# Shaping a minibinder against the addiction module antidote protein

Target, the addiction module antidote protein: MSGETYTPWDSAEFLDDDEARIEYLKAALAENDPEFFAKAVGNVARAMGMTTVARGAQLGRPSLYKSLSGERDPRLGTVMRVLDALGVRLTVAPGSV

Starting binder: MSREARRRAIELIASFAGAPPEEKLEALEEIEELAGGIEDPEFREKIEMLKRMLRSGGMSEEERKVFMRALRELLRIFARAEQ

All structures and outcomes here are computed, with each effect drawn from comparing predicted complexes rather than from measurement.

## The binder's first and fourth helices

Problem: In the starting binder, our first baseline, Glu11 rests against target Phe36 and Phe16 grazes target Ser11. What does Glu11→Thr/Phe16→Ile do in helix 1?

Solution: Predicted binding is far better, and this becomes the baseline. The binder shifts: Thr11 meets target Thr5, Ile16 brushes target Trp9, and binder Arg7 and Arg8 gain polar contacts near the target's N-terminus. That repositioning may explain the gain, though neither swap can be credited alone.

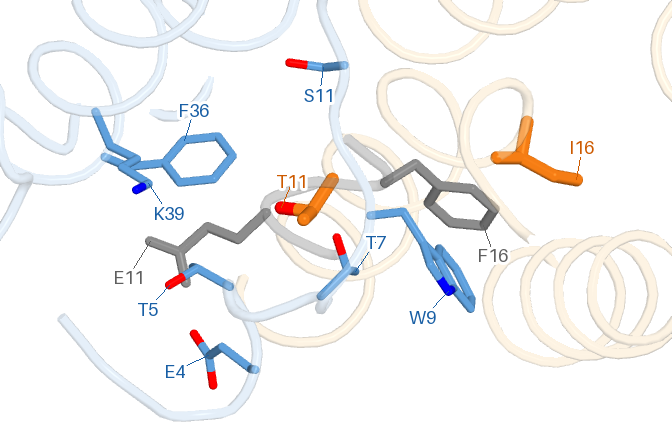
Glu11→Thr/Phe16→Ile, with old side chains gray, new ones orange and target residues, including Thr5, Trp9 and Phe36, blue. Only one of the repeated predictions is pictured each time, with dashes for its possible hydrogen bonds; some don't hold up in repeat predictions, and the text doesn't count them.

Problem: Binder Ile10 nestles among target Tyr24, Ala27, Glu31 and Phe36. On helix 4, Met68 covers target Glu13 and Phe14, while Glu82 skims target Ser96. How does Ile10→Asn/Met68→Tyr/Glu82→Leu fare?

Solution: It is predicted to bind far worse, with no reliable placement. Polar asparagine in a largely hydrophobic patch is a plausible cause, but the other swaps may contribute.

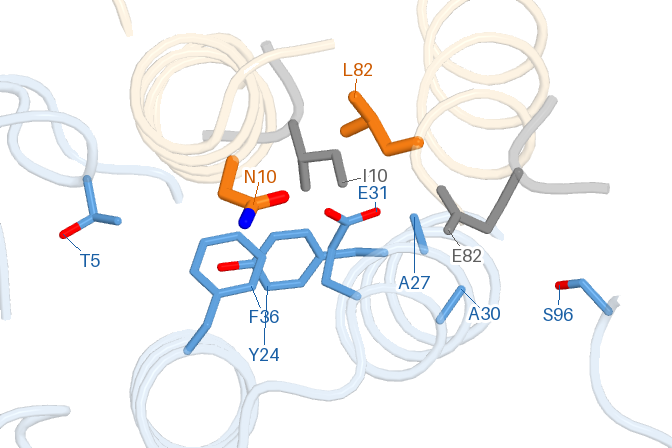
Ile10→Asn/Glu82→Leu overlaid on the baseline pose, near target Tyr24, Phe36 and Ser96.

Problem: Binder Leu75 lies against target Phe14, Glu23 and Tyr24. What follows from Leu75→Arg?

Solution: Modelled binding is far worse, and no convincing complex forms. Despite the nearby glutamate, the two aromatic rings probably need a nonpolar partner.

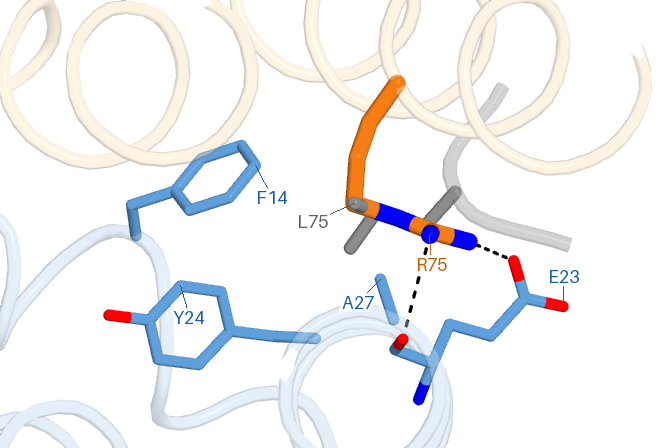
Leu75→Arg beside target Phe14, Glu23 and Tyr24.

## Around the target's Glu31 and Phe36

Problem: Binder Arg6 forms a salt bridge with target Glu31, binder Ala27 in helix 2 touches target Trp9, and the terminal Gln83 grazes target Ser96. What about Arg6→Pro/Ala27→Gln/Gln83→Val?

Solution: Predicted binding is about the same, so the baseline stays. The pose shifts, Pro6 hardly reaches target Glu31, and the other new residues find no steady partner. The salt bridge appears dispensable, though the contacts do not explain why.

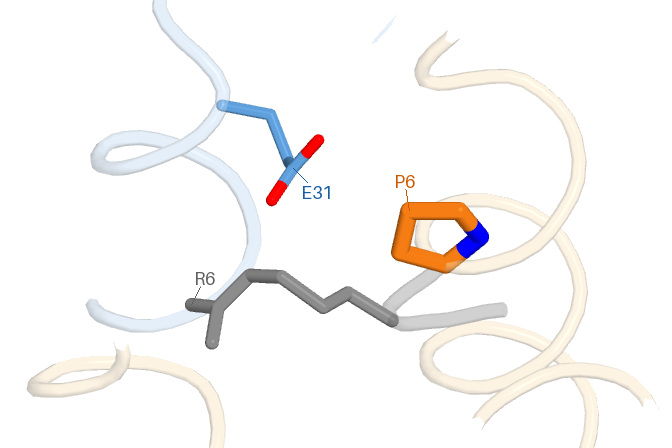
Arg6→Pro beside target Glu31.

Problem: Binder Arg7 pairs with the charges of target Glu4 and Asp33 and leans on target Glu31 and Phe36. What does Arg7→Ile change?

Solution: The design is predicted to bind better and becomes the baseline. Ile7 fits against target Glu4, Glu31 and Phe36, while binder Arg8 gains a hydrogen bond to the backbone of target Gly3. Compact hydrophobic packing may be worth more here than salt bridges, which compete with water.

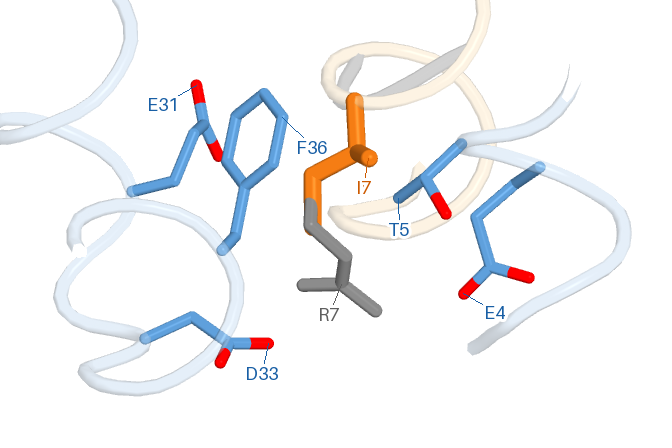
Arg7→Ile among target Glu4, Glu31, Asp33 and Phe36.

Problem: Binder Glu4 sits near the target's like-charged Glu4, which binder Ile7 touches along with target Glu31 and Phe36. How does Glu4→Tyr/Ile7→Phe compare?

Solution: Binding is expected to be far worse, and the binder's position becomes uncertain. Two added rings may crowd this end of helix 1, outweighing any relief from charge repulsion.

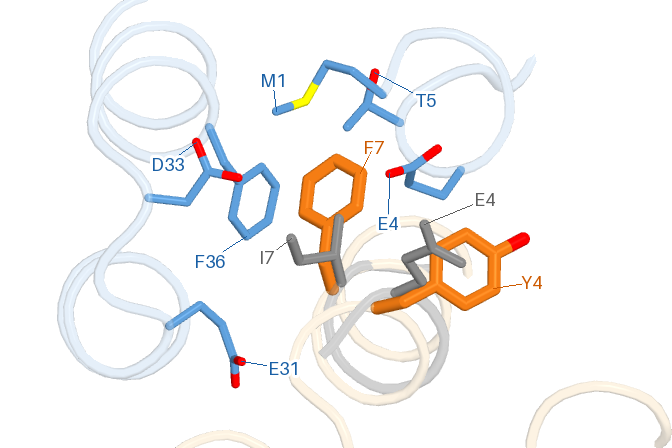
Glu4→Tyr/Ile7→Phe overlaid on the baseline pose, near target Glu4, Glu31 and Phe36.

Problem: Binder Arg3 donates a hydrogen bond to the backbone of target Glu31. What is the effect of Arg3→Lys?

Solution: Computed binding is essentially unchanged, and the baseline keeps arginine. Lys3 makes a salt bridge with target Asp33, and binder Thr11 bonds to the backbone of target Glu4. The exchange of polar contacts seems roughly even.

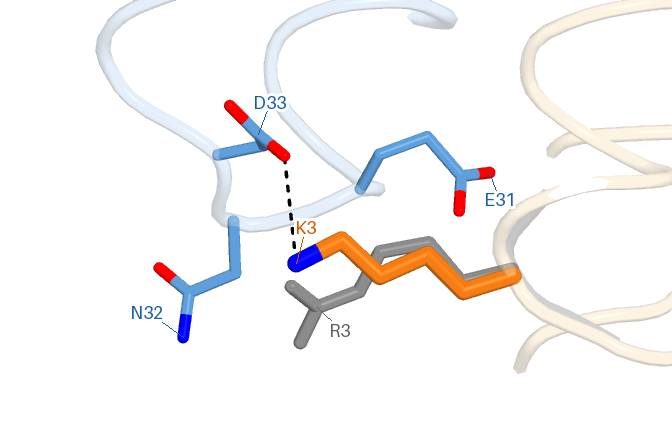
Arg3→Lys near target Glu31, Asn32 and Asp33.

Problem: Binder Arg6 pairs with target Glu31, and binder Ile10 sits among target Tyr24, Ala27, Glu31 and Phe36. Where does Arg6→Lys/Ile10→Arg lead?

Solution: It leads to far worse predicted binding, without a dependable pose. Since lysine preserves the charge at position 6, burying arginine at position 10 is the likelier cause.

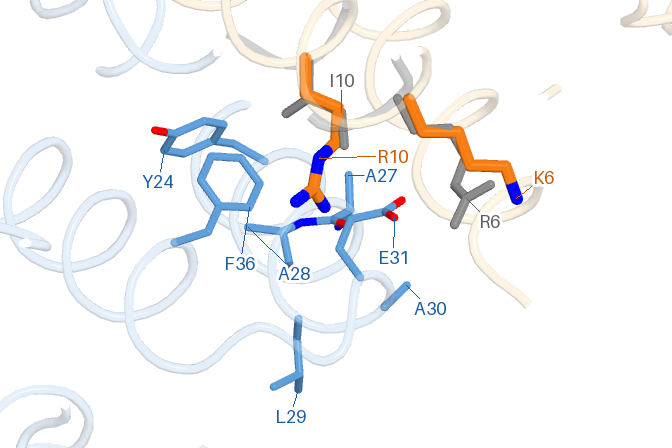
Arg6→Lys/Ile10→Arg overlaid on the baseline pose, near target Tyr24, Glu31 and Phe36.

Problem: Binder Ile7 contacts target Glu4, Glu31 and Phe36, while Ala19, in the loop after helix 1, touches target Trp9. What happens with Ile7→Leu/Ala19→Pro?

Solution: This design is predicted to bind far worse and cannot be placed with confidence. Leucine branches differently from isoleucine, and proline restricts the backbone, so either could disturb the fit.

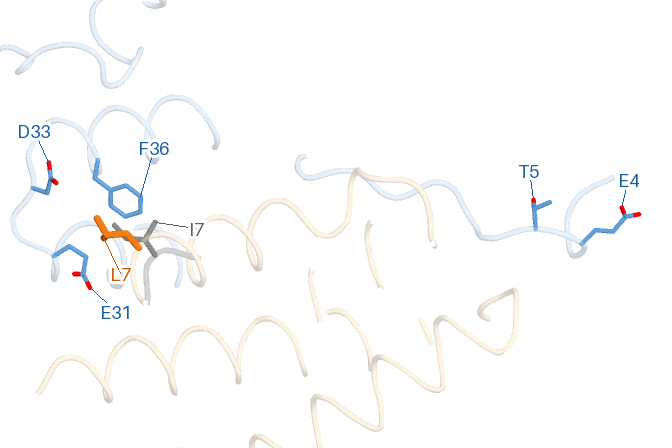
Ile7→Leu near target Glu4, Glu31 and Phe36.

## Along the target's helix from Glu23 to Glu31

Problem: Binder Arg3 bonds to the backbone of target Glu31. On helix 4, Ala79 just reaches target Ala27 and Glu82 has no steady partner. How does Arg3→Lys/Ala79→Trp/Glu82→Ala perform?

Solution: Predicted binding is better, and all three swaps enter the baseline. Lys3 pairs with target Asp33, Trp79 spreads over target Lys26 and Ala27, and Ala82 brushes target Ala30. Arg3→Lys alone was neutral, so the gain probably involves tryptophan's broad surface, the removal of a negative charge near an acidic face, or both.

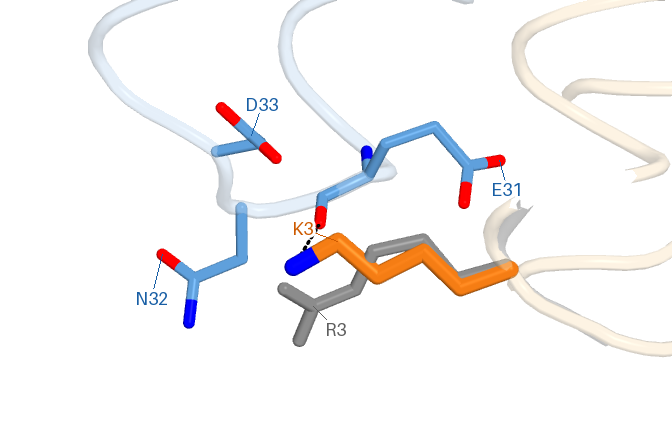
Arg3→Lys alongside target Glu31, Asn32 and Asp33.

Problem: The binder's Ala19 touches target Trp9, its Arg76 forms a salt bridge with target Glu23, and its Trp79 covers target Lys26 and Ala27. What comes of Ala19→Ser/Arg76→Leu/Trp79→Ala?

Solution: Modelled binding is far worse. Ser19 loses steady contact, Leu76 touches target Glu23 without pairing charges, and Ala79 reaches only target Ala27. Binder Arg8 and Thr11 also lose contacts, so several losses probably add up.

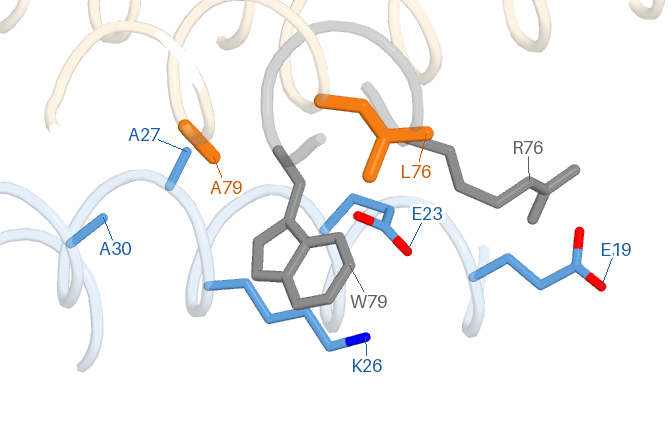
Arg76→Leu/Trp79→Ala facing target Glu23, Lys26 and Ala27.

Problem: Binder Arg6 and Ile7 both touch target Glu31, and the isoleucine also meets target Glu4, Asp33 and Phe36. What does Arg6→Ala/Ile7→Ala do?

Solution: The prediction is far worse binding, with no trustworthy arrangement. An earlier design tolerated losing Arg6, which points toward lost packing at position 7, although the swaps were not separated.

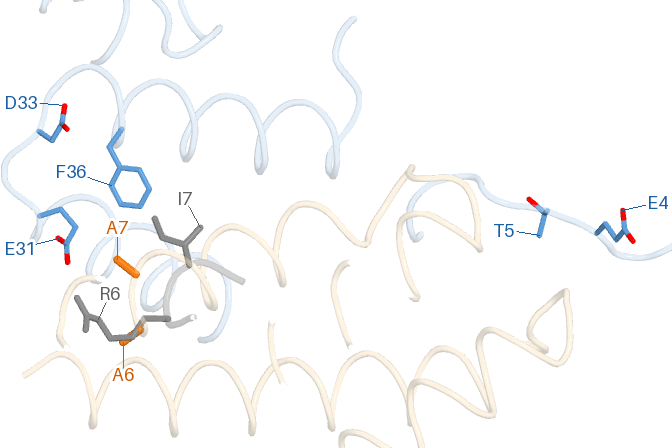
Arg6→Ala/Ile7→Ala near target Glu31, Asp33 and Phe36.

## Beside the target's Phe14

Problem: Within helix 4, binder Leu75 presses against target Phe14, Glu23 and Tyr24. How does Leu75→Pro fare?

Solution: It is expected to bind far worse, and no clear pose emerges. Proline offers less hydrophobic reach and cannot donate a backbone hydrogen bond, so both packing and helix probably suffer.

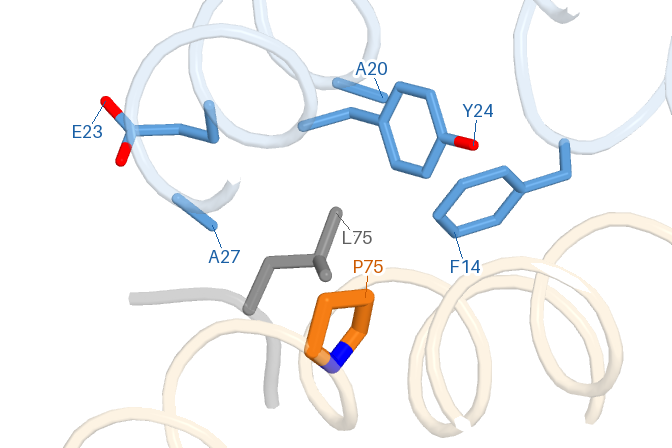
Leu75→Pro opposite target Phe14, Glu23 and Tyr24.

Problem: Binder Ile13, in helix 1, makes only glancing contact with target Phe14. What about Ile13→Tyr?

Solution: Computed binding is far worse, leaving the complex ill defined. The light contact does not explain so large an effect, but there may be no room for a ring.

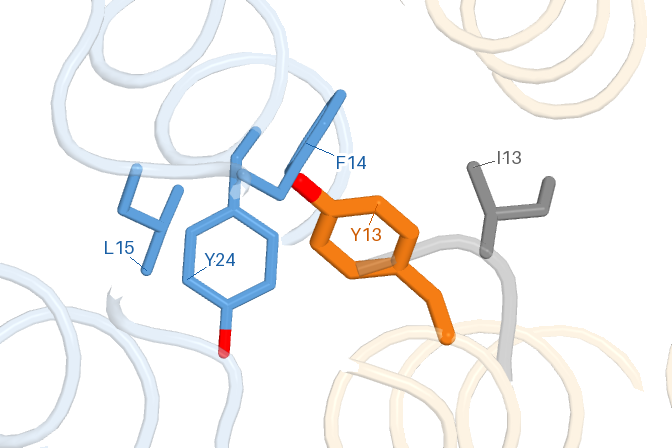
Ile13→Tyr overlaid on the baseline pose, near target Phe14, Leu15 and Tyr24.

## Between the target's N-terminus and Phe36

Problem: Binder Thr11 rests on target Thr5, and binder Trp79 on target Lys26 and Ala27. What results from Thr11→Glu/Trp79→Glu?

Solution: The design is predicted to bind worse. Glu11 touches target Phe36 and forms a salt bridge with target Lys39. Glu79 keeps the tryptophan's neighbours but lies near target Glu23. Repulsion there, or the lost threonine contact, may outweigh the new bridge.

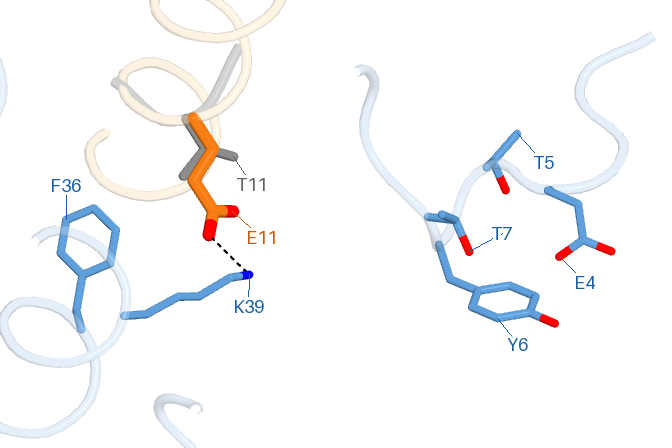
Thr11→Glu near target Thr5, Phe36 and Lys39.

Problem: Binder Ile7 is surrounded by target Glu4, Glu31, Asp33 and Phe36. What does Ile7→Phe do alone?

Solution: Predicted binding is worse, so isoleucine stays. Phe7 loses target Glu4 while keeping the other neighbours, and binder Ile10 parts from target Glu31. The flat ring seems to fit less well than a compact, branched side chain.

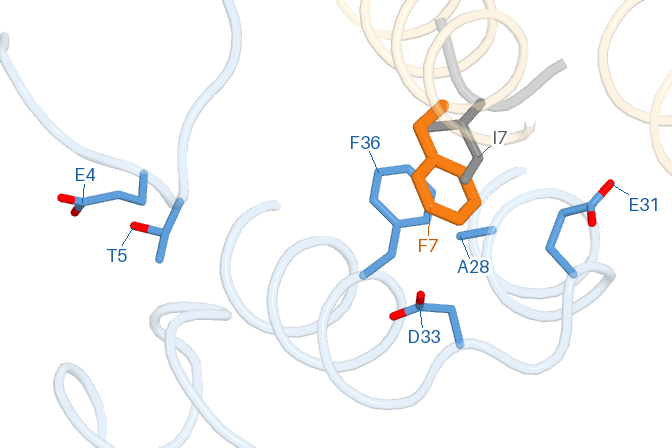
Ile7→Phe among target Glu4, Glu31, Asp33 and Phe36.

## The whole interface

The best design carries Arg3→Lys/Arg7→Ile/Glu11→Thr/Phe16→Ile/Ala79→Trp/Glu82→Ala and is predicted to bind far better than the start, in a confidently modelled complex.

Its sequence: MSKEARIRAITLIASIAGAPPEEKLEALEEIEELAGGIEDPEFREKIEMLKRMLRSGGMSEEERKVFMRALRELLRIFWRAAQ

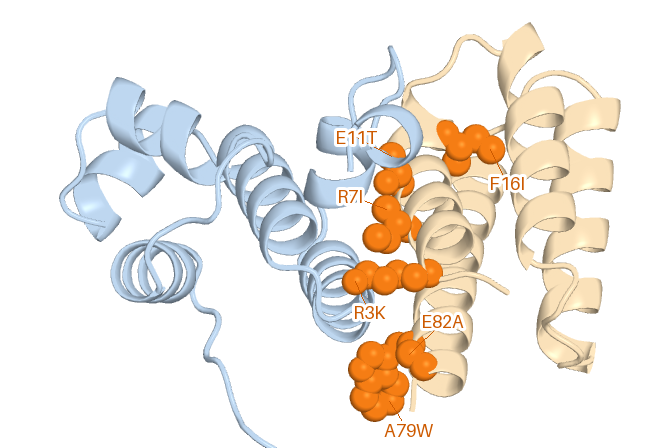
The final complex, with the target pale blue, the binder pale orange and side chains that differ from the start as orange spheres.

The predictions favor medium-sized hydrophobic side chains against the target's Phe14, Tyr24 and Phe36: isoleucine at binder positions 7 and 10, and leucine at 75. Single swaps support Ile7 and Leu75, as well as keeping Ile13. The case for binder Ile10, Thr11 and a broad Trp79 rests on combined swaps.

Around that core, the favored design meets the target's acidic residues with Lys3, Arg6, Arg64, Arg72 and Arg76, though positions 3 and 6 appear tolerant. It also cradles target Trp9 with binder residues including Leu12, Ala19 and Pro20.

The predictions argue against arginine or proline at binder position 75 and aromatic rings at 7 or 13. More tentatively, they disfavor polar residues at 10, glutamate at 11 and 79, and trimming Ile7 or Trp79 to alanine.